Interviewer: The target is a helix-turn-helix domain containing protein from Bacillus.

Target sequence: MEADYIMLEQFNHGWSYQQINDFREMWKAGISVENISKVFKRKPQEVILLVYDQAEKRKVSPRSTGLEGL

Starting nanobody, numbered sequentially along its chain: QLQLVESGGGLVQPGGSLRLSCAASGFNLSSYIMAWVRQPHGKGLEYIATIMGYSGTKYYSDSVKGRFTISRDNAKNTLYLQMNSLKPEDTAMYYCARLDYGGLGTVPYKGQGTQVTVSS

Modelled complex:
């Protein structure tokens, strides 16, 4: 059976390496996903995907402020 | 004691220029993510520009890109916003902020602000 559905197709999945490095700095600083999305001009959902991707690769750690930041 | 003090605001005609300054004390601003935000009268805070602490990469809102430039002078521990081609819609109270305490609008290290009025 072939897959008939690809989740999250409507979102842009591409990031530059500069954005990824800056994302890591913002994440360590406790900046909210909402504000990170404003800095990058990306949808909050696209930033959440980046959080997931970077956490799976062990490049970012859980933080006490979660996705909302401080 | 951490402090941020904005200055350089004023009355300017459309098409004019201003440079805002933000003097930081109690920390090295080059080690932190710094931003300029503005609040038009009767409205919420609006993102303007960010400079990354480590990379120095600069990010701008679409409303100011190409007209405004964020920069810093590490020797003077001062953040700047060069504002060119000013428009009436740029009229607002402008704040500098250190973003590591909850992002825009909740930062305990936001200054008192400096008013910019663009009017003929």
């Amino acid at each position: 059976m072939e897959a008939d559905y690809i989740m999250l197709e409507q979102f842009n999945h591409g990031w530059s390496y500069q954005q990824i490095n800056d994302f890591r700095e913002m994440w360590k600083a406790g900046i909210s996903v909402e504000n990170i999305s404003k800095v990058f001009k990306r949808k909050p959902q696209e930033v959440i995907l980046l959080v997931y991707d970077q956490a799976e690769k062990r490049k970012v750690s859980p933080r006490s402020t979660g996705l909302e930041g401080l | 004691q951490l402090q941020l003090v904005e200055s350089g605001g004023g009355l300017v005609q459309p098409g004019g220029s201003l440079r805002l300054s933000c003097a930081a004390s109690g920390f090295n601003l080059s080690s932190y993510i710094m931003a300029w935000v503005r609040q038009p009268h009767g409205k919420g805070l609006e993102y303007i520009a960010t400079i990354m602490g480590y990379s120095g990469t600069k990010y701008y809102s679409d409303s100011v890109k190409g007209r405004f430039t964020i920069s810093r002078d590490n020797a003077k521990n001062t953040l700047y916003l060069q504002m060119n081609s000013l428009k009436p819609e740029d009229t607002a109270m402008y704040y500098c902020a250190r973003l590591d305490y909850g992002g825009l609008g909740t930062v305990p290290y936001k200054g008192q602000g400096t008013q910019v009025t663009v009017s003929s």

All structures and changes in binding here are computed predictions, not laboratory measurements.

What does L99→Y, at the start of the binder's CDR3 loop, do?

Designer: It ranks about level with the starting design, which remains the reference, meaning the best design so far. Neither version has a reliable placement on the target, so there are no trustworthy contacts for comparing leucine with tyrosine.

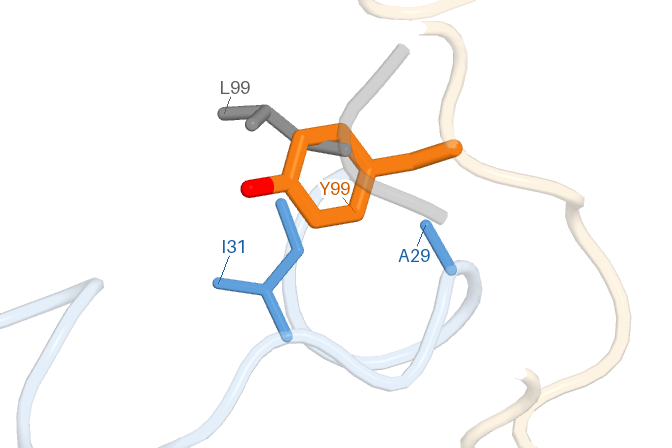
L99→Y beside target A29 and I31, with the old side chain gray, the new one orange and target residues blue. These views use one predicted model apiece and draw its polar contacts as dashes; only those that persist from model to model count as bonds in the text.

Interviewer: And T57→Q, in the binder's CDR2?

Designer: Predicted affinity is essentially unchanged, so threonine stays. Glutamine is also polar and reaches farther, but the binder's position on the target is uncertain with either residue.

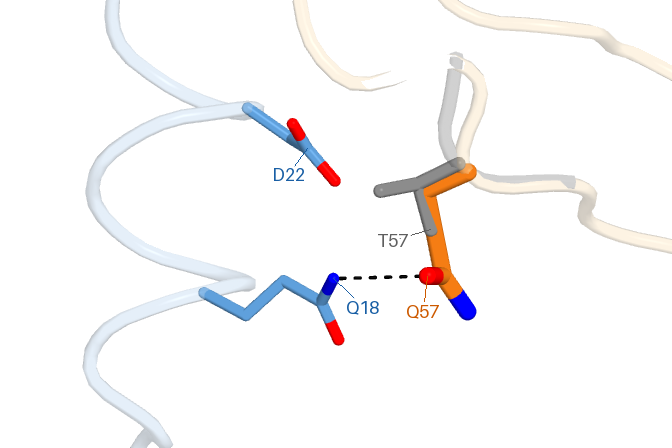
T57→Q with target Q18 and D22.

Interviewer: What about I33→S in CDR1 together with G53→R in CDR2?

Designer: The pair ranks lower and is dropped. It removes a hydrophobic side chain and puts a long, positive one where there was none. Without a dependable complex, I can't say which substitution matters.

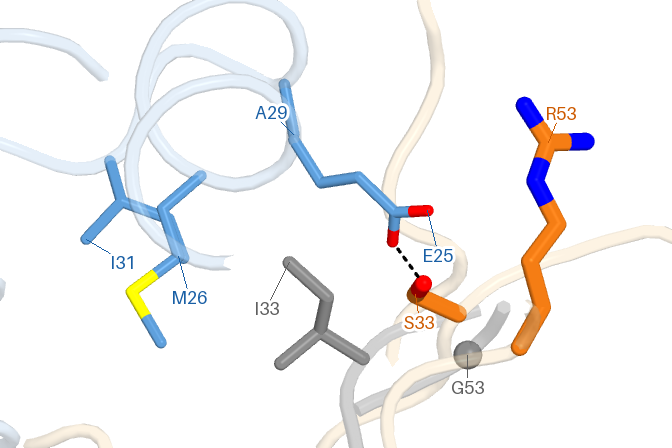
I33→S and G53→R with target E25, M26, A29 and I31.

Interviewer: How does M52→R, in CDR2, fare?

Designer: Predicted affinity falls, and methionine stays. Both side chains are long and flexible, but arginine is charged. The position may prefer a nonpolar residue, although neither version docks clearly enough to show why.

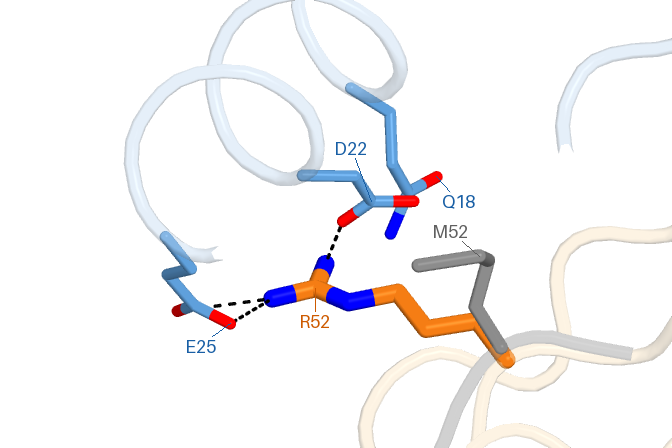
M52→R with target Q18, D22 and E25, the old binder laid onto the new pose.

Interviewer: Suppose it is M52→L, along with Y59→W on the strand following CDR2?

Designer: That is inferior by the score, so neither is kept. Leucine remains hydrophobic but adds a branch, while tryptophan enlarges the ring and loses the hydroxyl. The binding mode is still unresolved, and the two effects can't be separated.

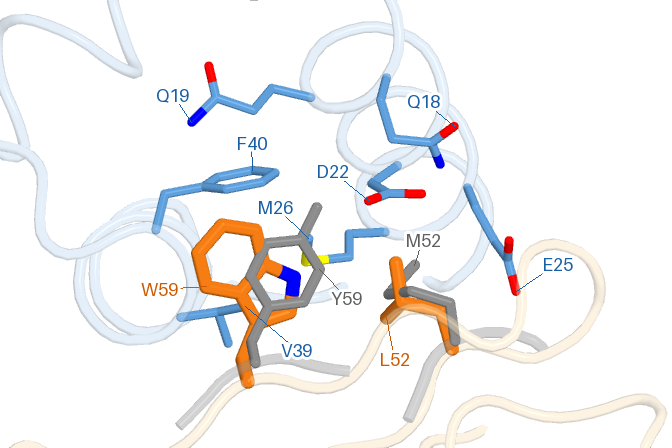
Y59→W and M52→L with target residues including D22, M26, V39 and F40.

Interviewer: What comes of S55→G and T57→L in CDR2, plus G103→A in CDR3?

Designer: The combination ranks lower, leaving the start as the reference. CDR2 gives up two hydroxyls that could form hydrogen bonds. That is a possible cost, but there is no reliable interface to check it against.

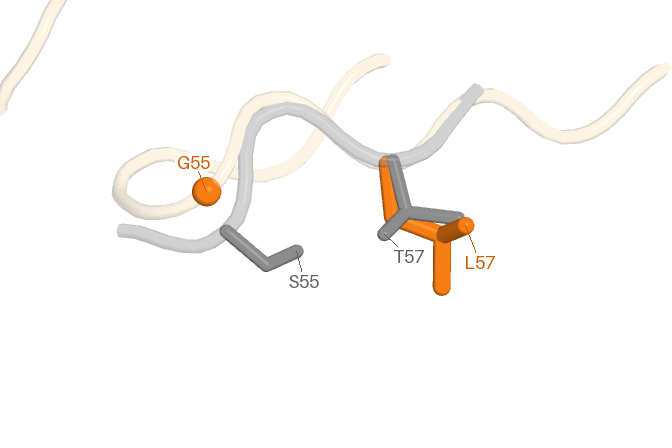
T57→L and S55→G, the old binder laid onto the new pose, with no target residue near enough to draw.

Interviewer: And L29→F in CDR1, with Y101→G and L104→K in CDR3?

Designer: Predicted affinity rises, and all three enter the reference. The binder now has a credible position on the target, with its G101 making a backbone-to-backbone hydrogen bond to target A29. Binder F29 and K104 have no consistent target contact. Replacing a bulky tyrosine with flexible glycine may let the loop's backbone come closer, but this round doesn't isolate any one substitution.

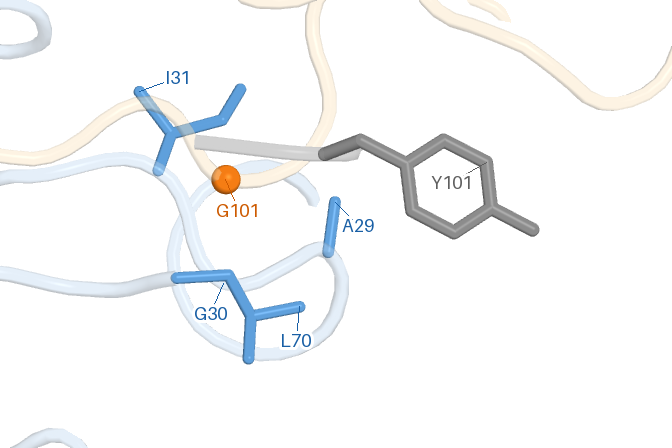
Y101→G with target A29, G30, I31 and L70.

Interviewer: From that reference, what does Y59→K do?

Designer: It ranks far lower and is discarded. Binder Y59 hydrogen-bonds to target D22 and rests against D22, V39 and F40. With lysine, the complex is no longer well defined. Lysine might seem a natural partner for aspartate, but this spot apparently needs a broad ring to cover the valine and phenylalanine as well.

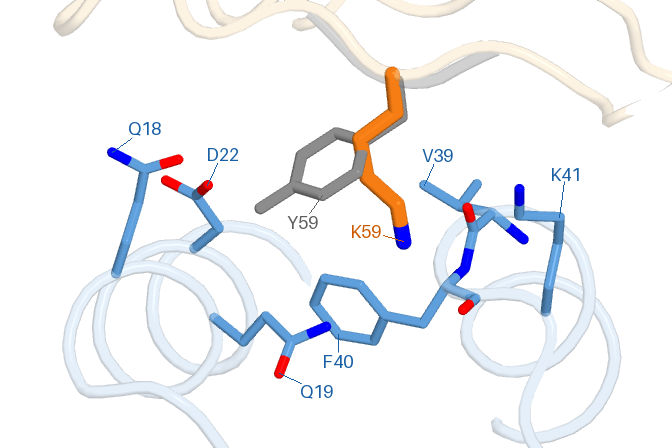
Y59→K laid onto the earlier design's pose, with target residues including D22, V39, F40 and K41.

Interviewer: What happens with I33→L?

Designer: Predicted affinity falls sharply, so isoleucine stays. Binder I33 sits against target E25 and M26, whereas the leucine variant has no dependable placement. The two side chains have the same size and similar hydrophobicity, which points to shape. Isoleucine branches next to the backbone, and that may be what fits this part of the target helix.

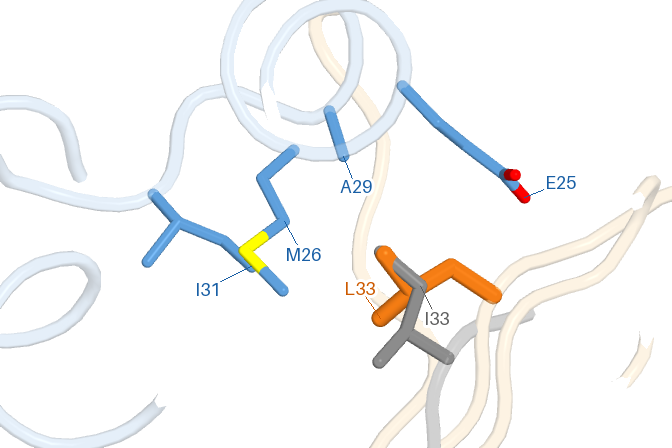
I33→L with target E25, M26, A29 and I31.

Interviewer: How about I33→R combined with M52→Y?

Designer: It is far inferior by the score, and the reference stands. Binder I33 and M52 both lie against target E25 and M26, with M52 also reaching D22. After the substitutions, the docking becomes uncertain. Despite the nearby acids, I suspect this patch wants a close nonpolar fit, which either a charged arginine or a rigid ring could spoil.

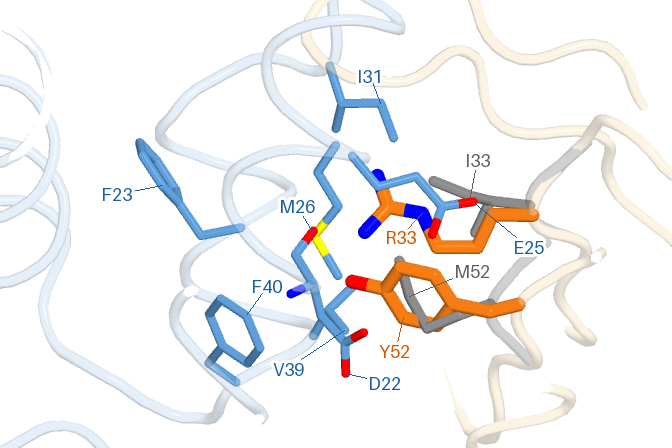
I33→R and M52→Y laid onto the earlier design's pose, with target residues including D22, E25 and M26.

Interviewer: What does G53→E do?

Designer: It ranks lower and isn't kept. The binder's backbone at 53 hydrogen-bonds to target E25 both before and after, but the new glutamate puts a negative charge close to that same acid. Repulsion probably outweighs a contact gained elsewhere, between binder T106 and target E34.

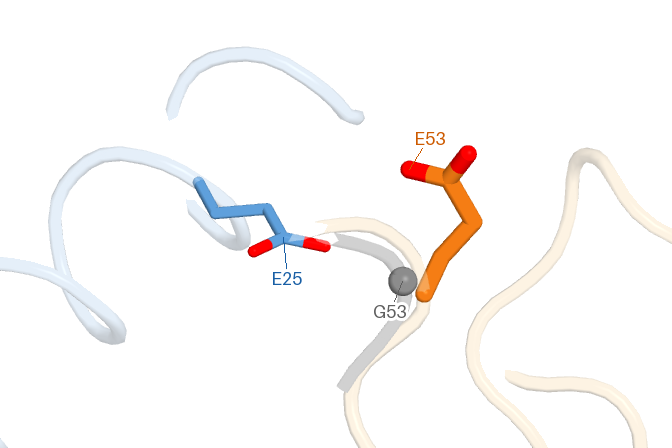
G53→E with target E25.

Interviewer: And G53→A alongside Y54→K?

Designer: This pair ranks higher and becomes the reference. Both binder positions retain their backbone hydrogen bonds to target E25, and K54 lies against E25 as the tyrosine did. Lysine's positive charge may complement the acid, though no salt bridge appears, and alanine may steady the loop. Either could be responsible. Binder T106 also meets target E34, but it does so in the lower-ranking G53→E variant too.

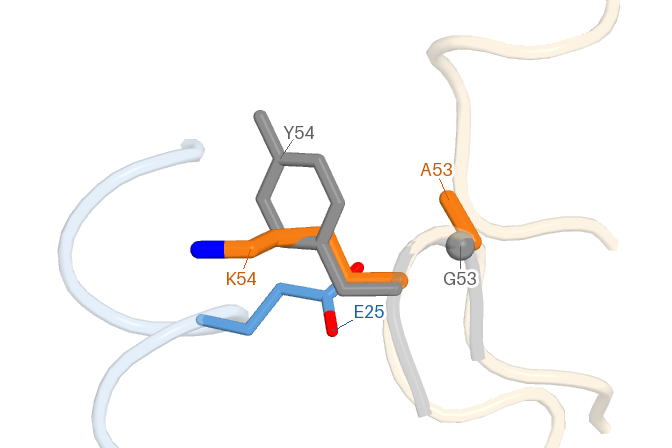
Y54→K and G53→A with target E25.

Interviewer: What is the effect of Y59→A?

Designer: Predicted affinity falls steeply, and tyrosine is retained. Alanine's methyl group cannot supply the hydrogen bond to target D22 or span V39 and F40, and the binder loses its defined placement. Together with the lysine result, this suggests that binder Y59 is an anchor.

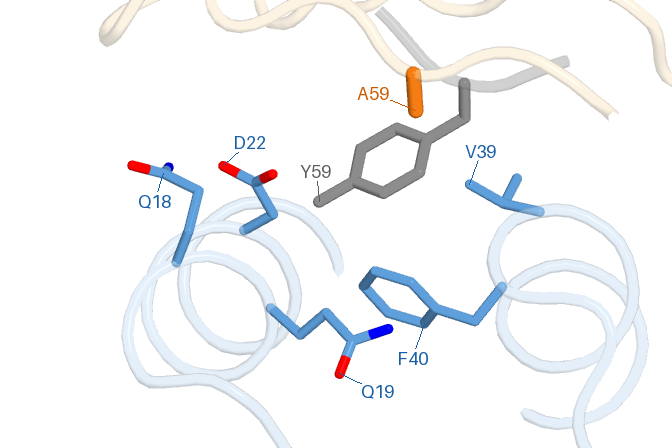
Y59→A with target Q18, Q19, D22, V39 and F40.

Interviewer: Back in CDR3, how does G103→T compare?

Designer: It is superior by the score and is carried forward. Glycine has no persistent contact here, and threonine only grazes target E68 and G69, near the C-terminus. Elsewhere, binder I33 gains packing against target I31, while binder T106 loses it against target E34. A branched residue may restrict the loop and adjust how the binder sits, but its own faint contacts hardly explain the gain.

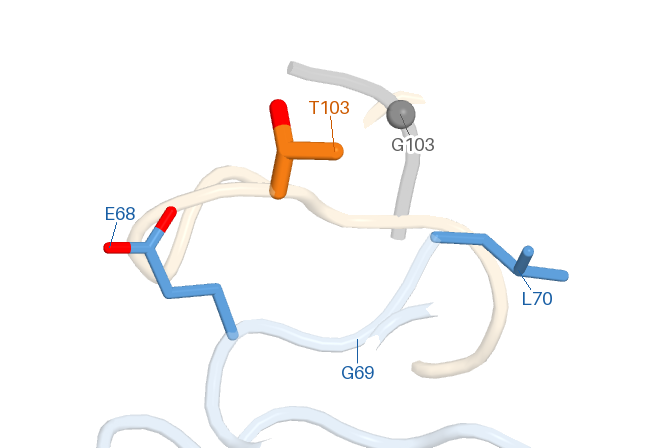
G103→T with target E68, G69 and L70, the old binder laid onto the new pose.

Interviewer: What about D100→Y in the same loop?

Designer: The variant ranks lower, so aspartate stays. Binder D100 only brushes target A29 and I31. Tyrosine settles against A29, and binder G101 recovers a backbone hydrogen bond to that residue, which the current reference lacks. However, binder I33 loses its contact with target I31. Tighter local contact may come at the expense of the neighboring fit.

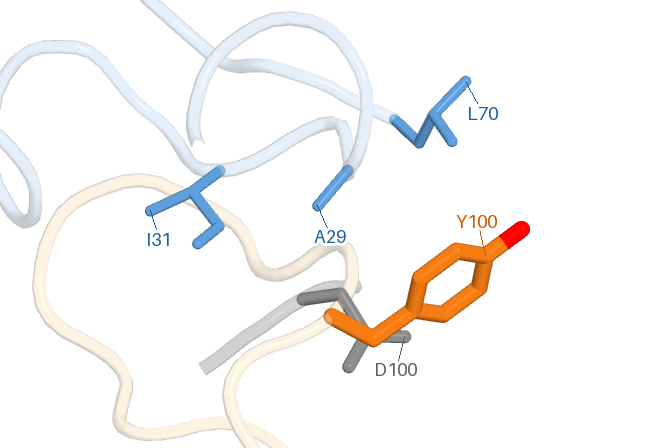
D100→Y with target A29, I31 and L70.

Interviewer: How do Y59→H and T103→A fare together?

Designer: They rank far lower, and neither is adopted. Histidine preserves the hydrogen bond to target D22 and the contacts with V39 and F40, but no longer packs against D22. Alanine skims target L70 instead of E68 and G69.

Binder I33 and Y47 lose their respective contacts with target I31 and V39. Binder T57 gains packing on target D22, and binder K65 is no longer near the like charge of target K41, but these apparently don't compensate. The smaller ring, the altered loop or both may shift the interface.

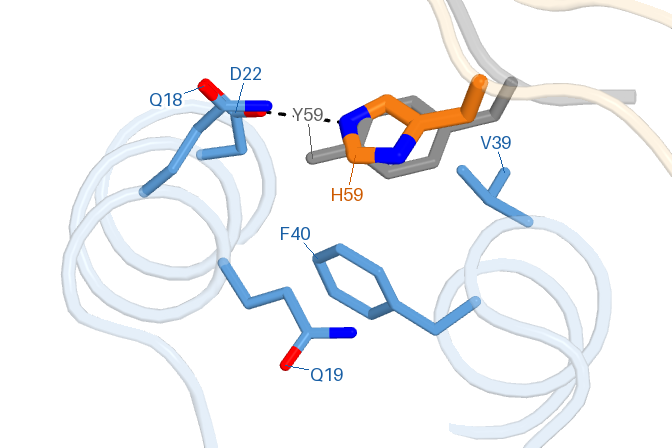
Y59→H with target Q18, Q19, D22, V39 and F40.

Interviewer: And D100→L?

Designer: Predicted affinity falls a long way, leaving the reference unchanged. Leucine lies against target G30, replacing aspartate's light touch on A29 and I31. The binder also loses Y47's packing on target V39, T57's packing on target Q18 and T106's backbone hydrogen bond to target N35. Both larger, less polar replacements disturb contacts elsewhere, so binder D100 may help hold CDR3 in a suitable shape.

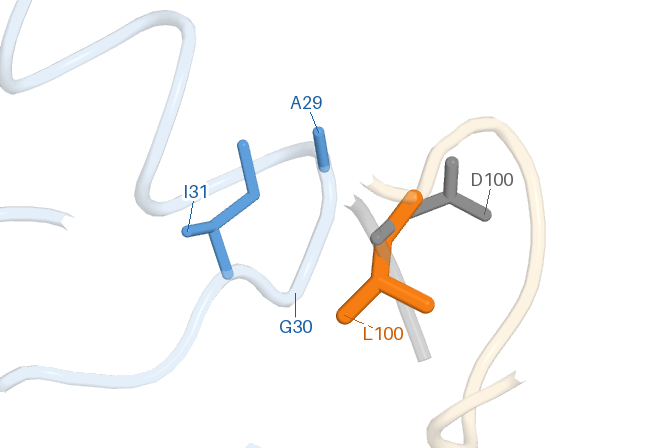
D100→L with target A29, G30 and I31.

Interviewer: What does V107→Y, farther along CDR3, do?

Designer: Predicted affinity rises, making this the new reference. Valine scarcely reaches target N35, while tyrosine hydrogen-bonds to it, plausibly because a longer side chain with a polar tip suits that amide. Binder T106 loses its backbone bond to N35, but binder L99 now packs there. Target K41 also gains a hydrogen bond from the backbone of binder Y60 and contact with binder D62, so the benefit may be spread across the interface.

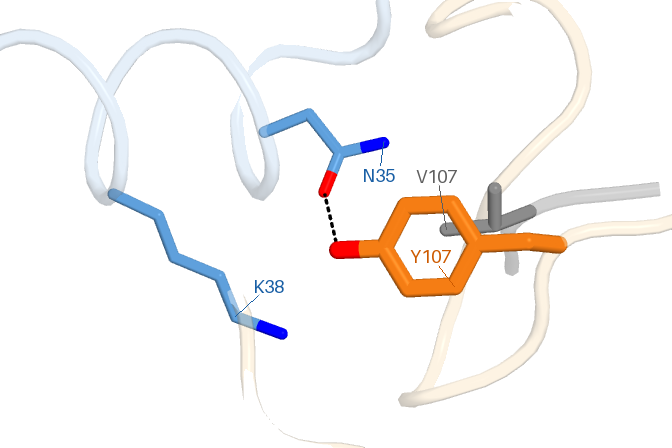
V107→Y with target N35 and K38.

Interviewer: Which design is best overall?

Designer: The one carrying L29→F, G53→A, Y54→K, Y101→G, G103→T, L104→K and V107→Y. It ranks far higher than the start, although confidence in its predicted interface is only moderate.

Its sequence is: QLQLVESGGGLVQPGGSLRLSCAASGFNFSSYIMAWVRQPHGKGLEYIATIMAKSGTKYYSDSVKGRFTISRDNAKNTLYLQMNSLKPEDTAMYYCARLDGGTKGTYPYKGQGTQVTVSS

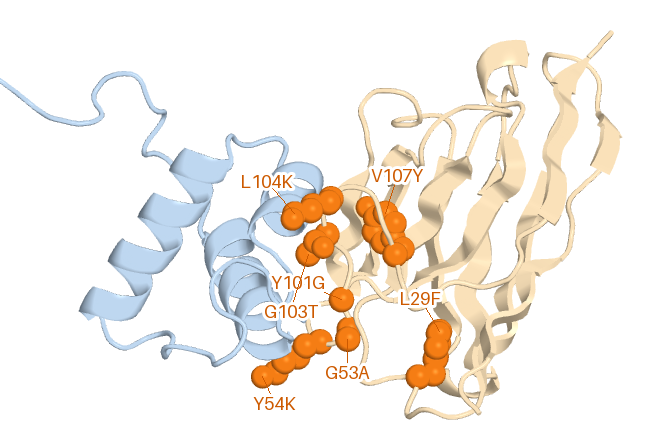
The whole final complex, with the target pale blue, the binder pale orange and side chains that differ from the start as orange spheres.

Interviewer: So what does this target want from a binder?

Designer: The predictions favor closely fitted nonpolar side chains against target E25 and M26, supplied by binder I33 and M52. They also favor tyrosine at binder 59, which bonds to target D22 while covering V39 and F40. The single substitutions at 33 and 59 give the clearest evidence for this core. Around it, the small polar binder residues S55 and T57 bond to target D22, and the backbone of binder A53 and K54 bonds to target E25. The binder's framework contributes too, with Y47 against target K38 and V39, and D62 in a salt bridge with target K41.

In CDR3, the favored design relies largely on its backbone. Binder G101 now bonds to target L70, binder G102 to target S32 and N35, and binder K104 and G105 to target E34. The preferred side chains in that loop are aspartate at 100, threonine at 103 and a tyrosine at 107 that reaches target N35.

The predictions argue against an acid at binder 53 beside target E25, bulky hydrophobic residues at binder 100, and loss of the tyrosine at binder 59. They also favor leaving binder I33 and M52 intact, since even a substitution as mild as I33→L carries a large predicted cost.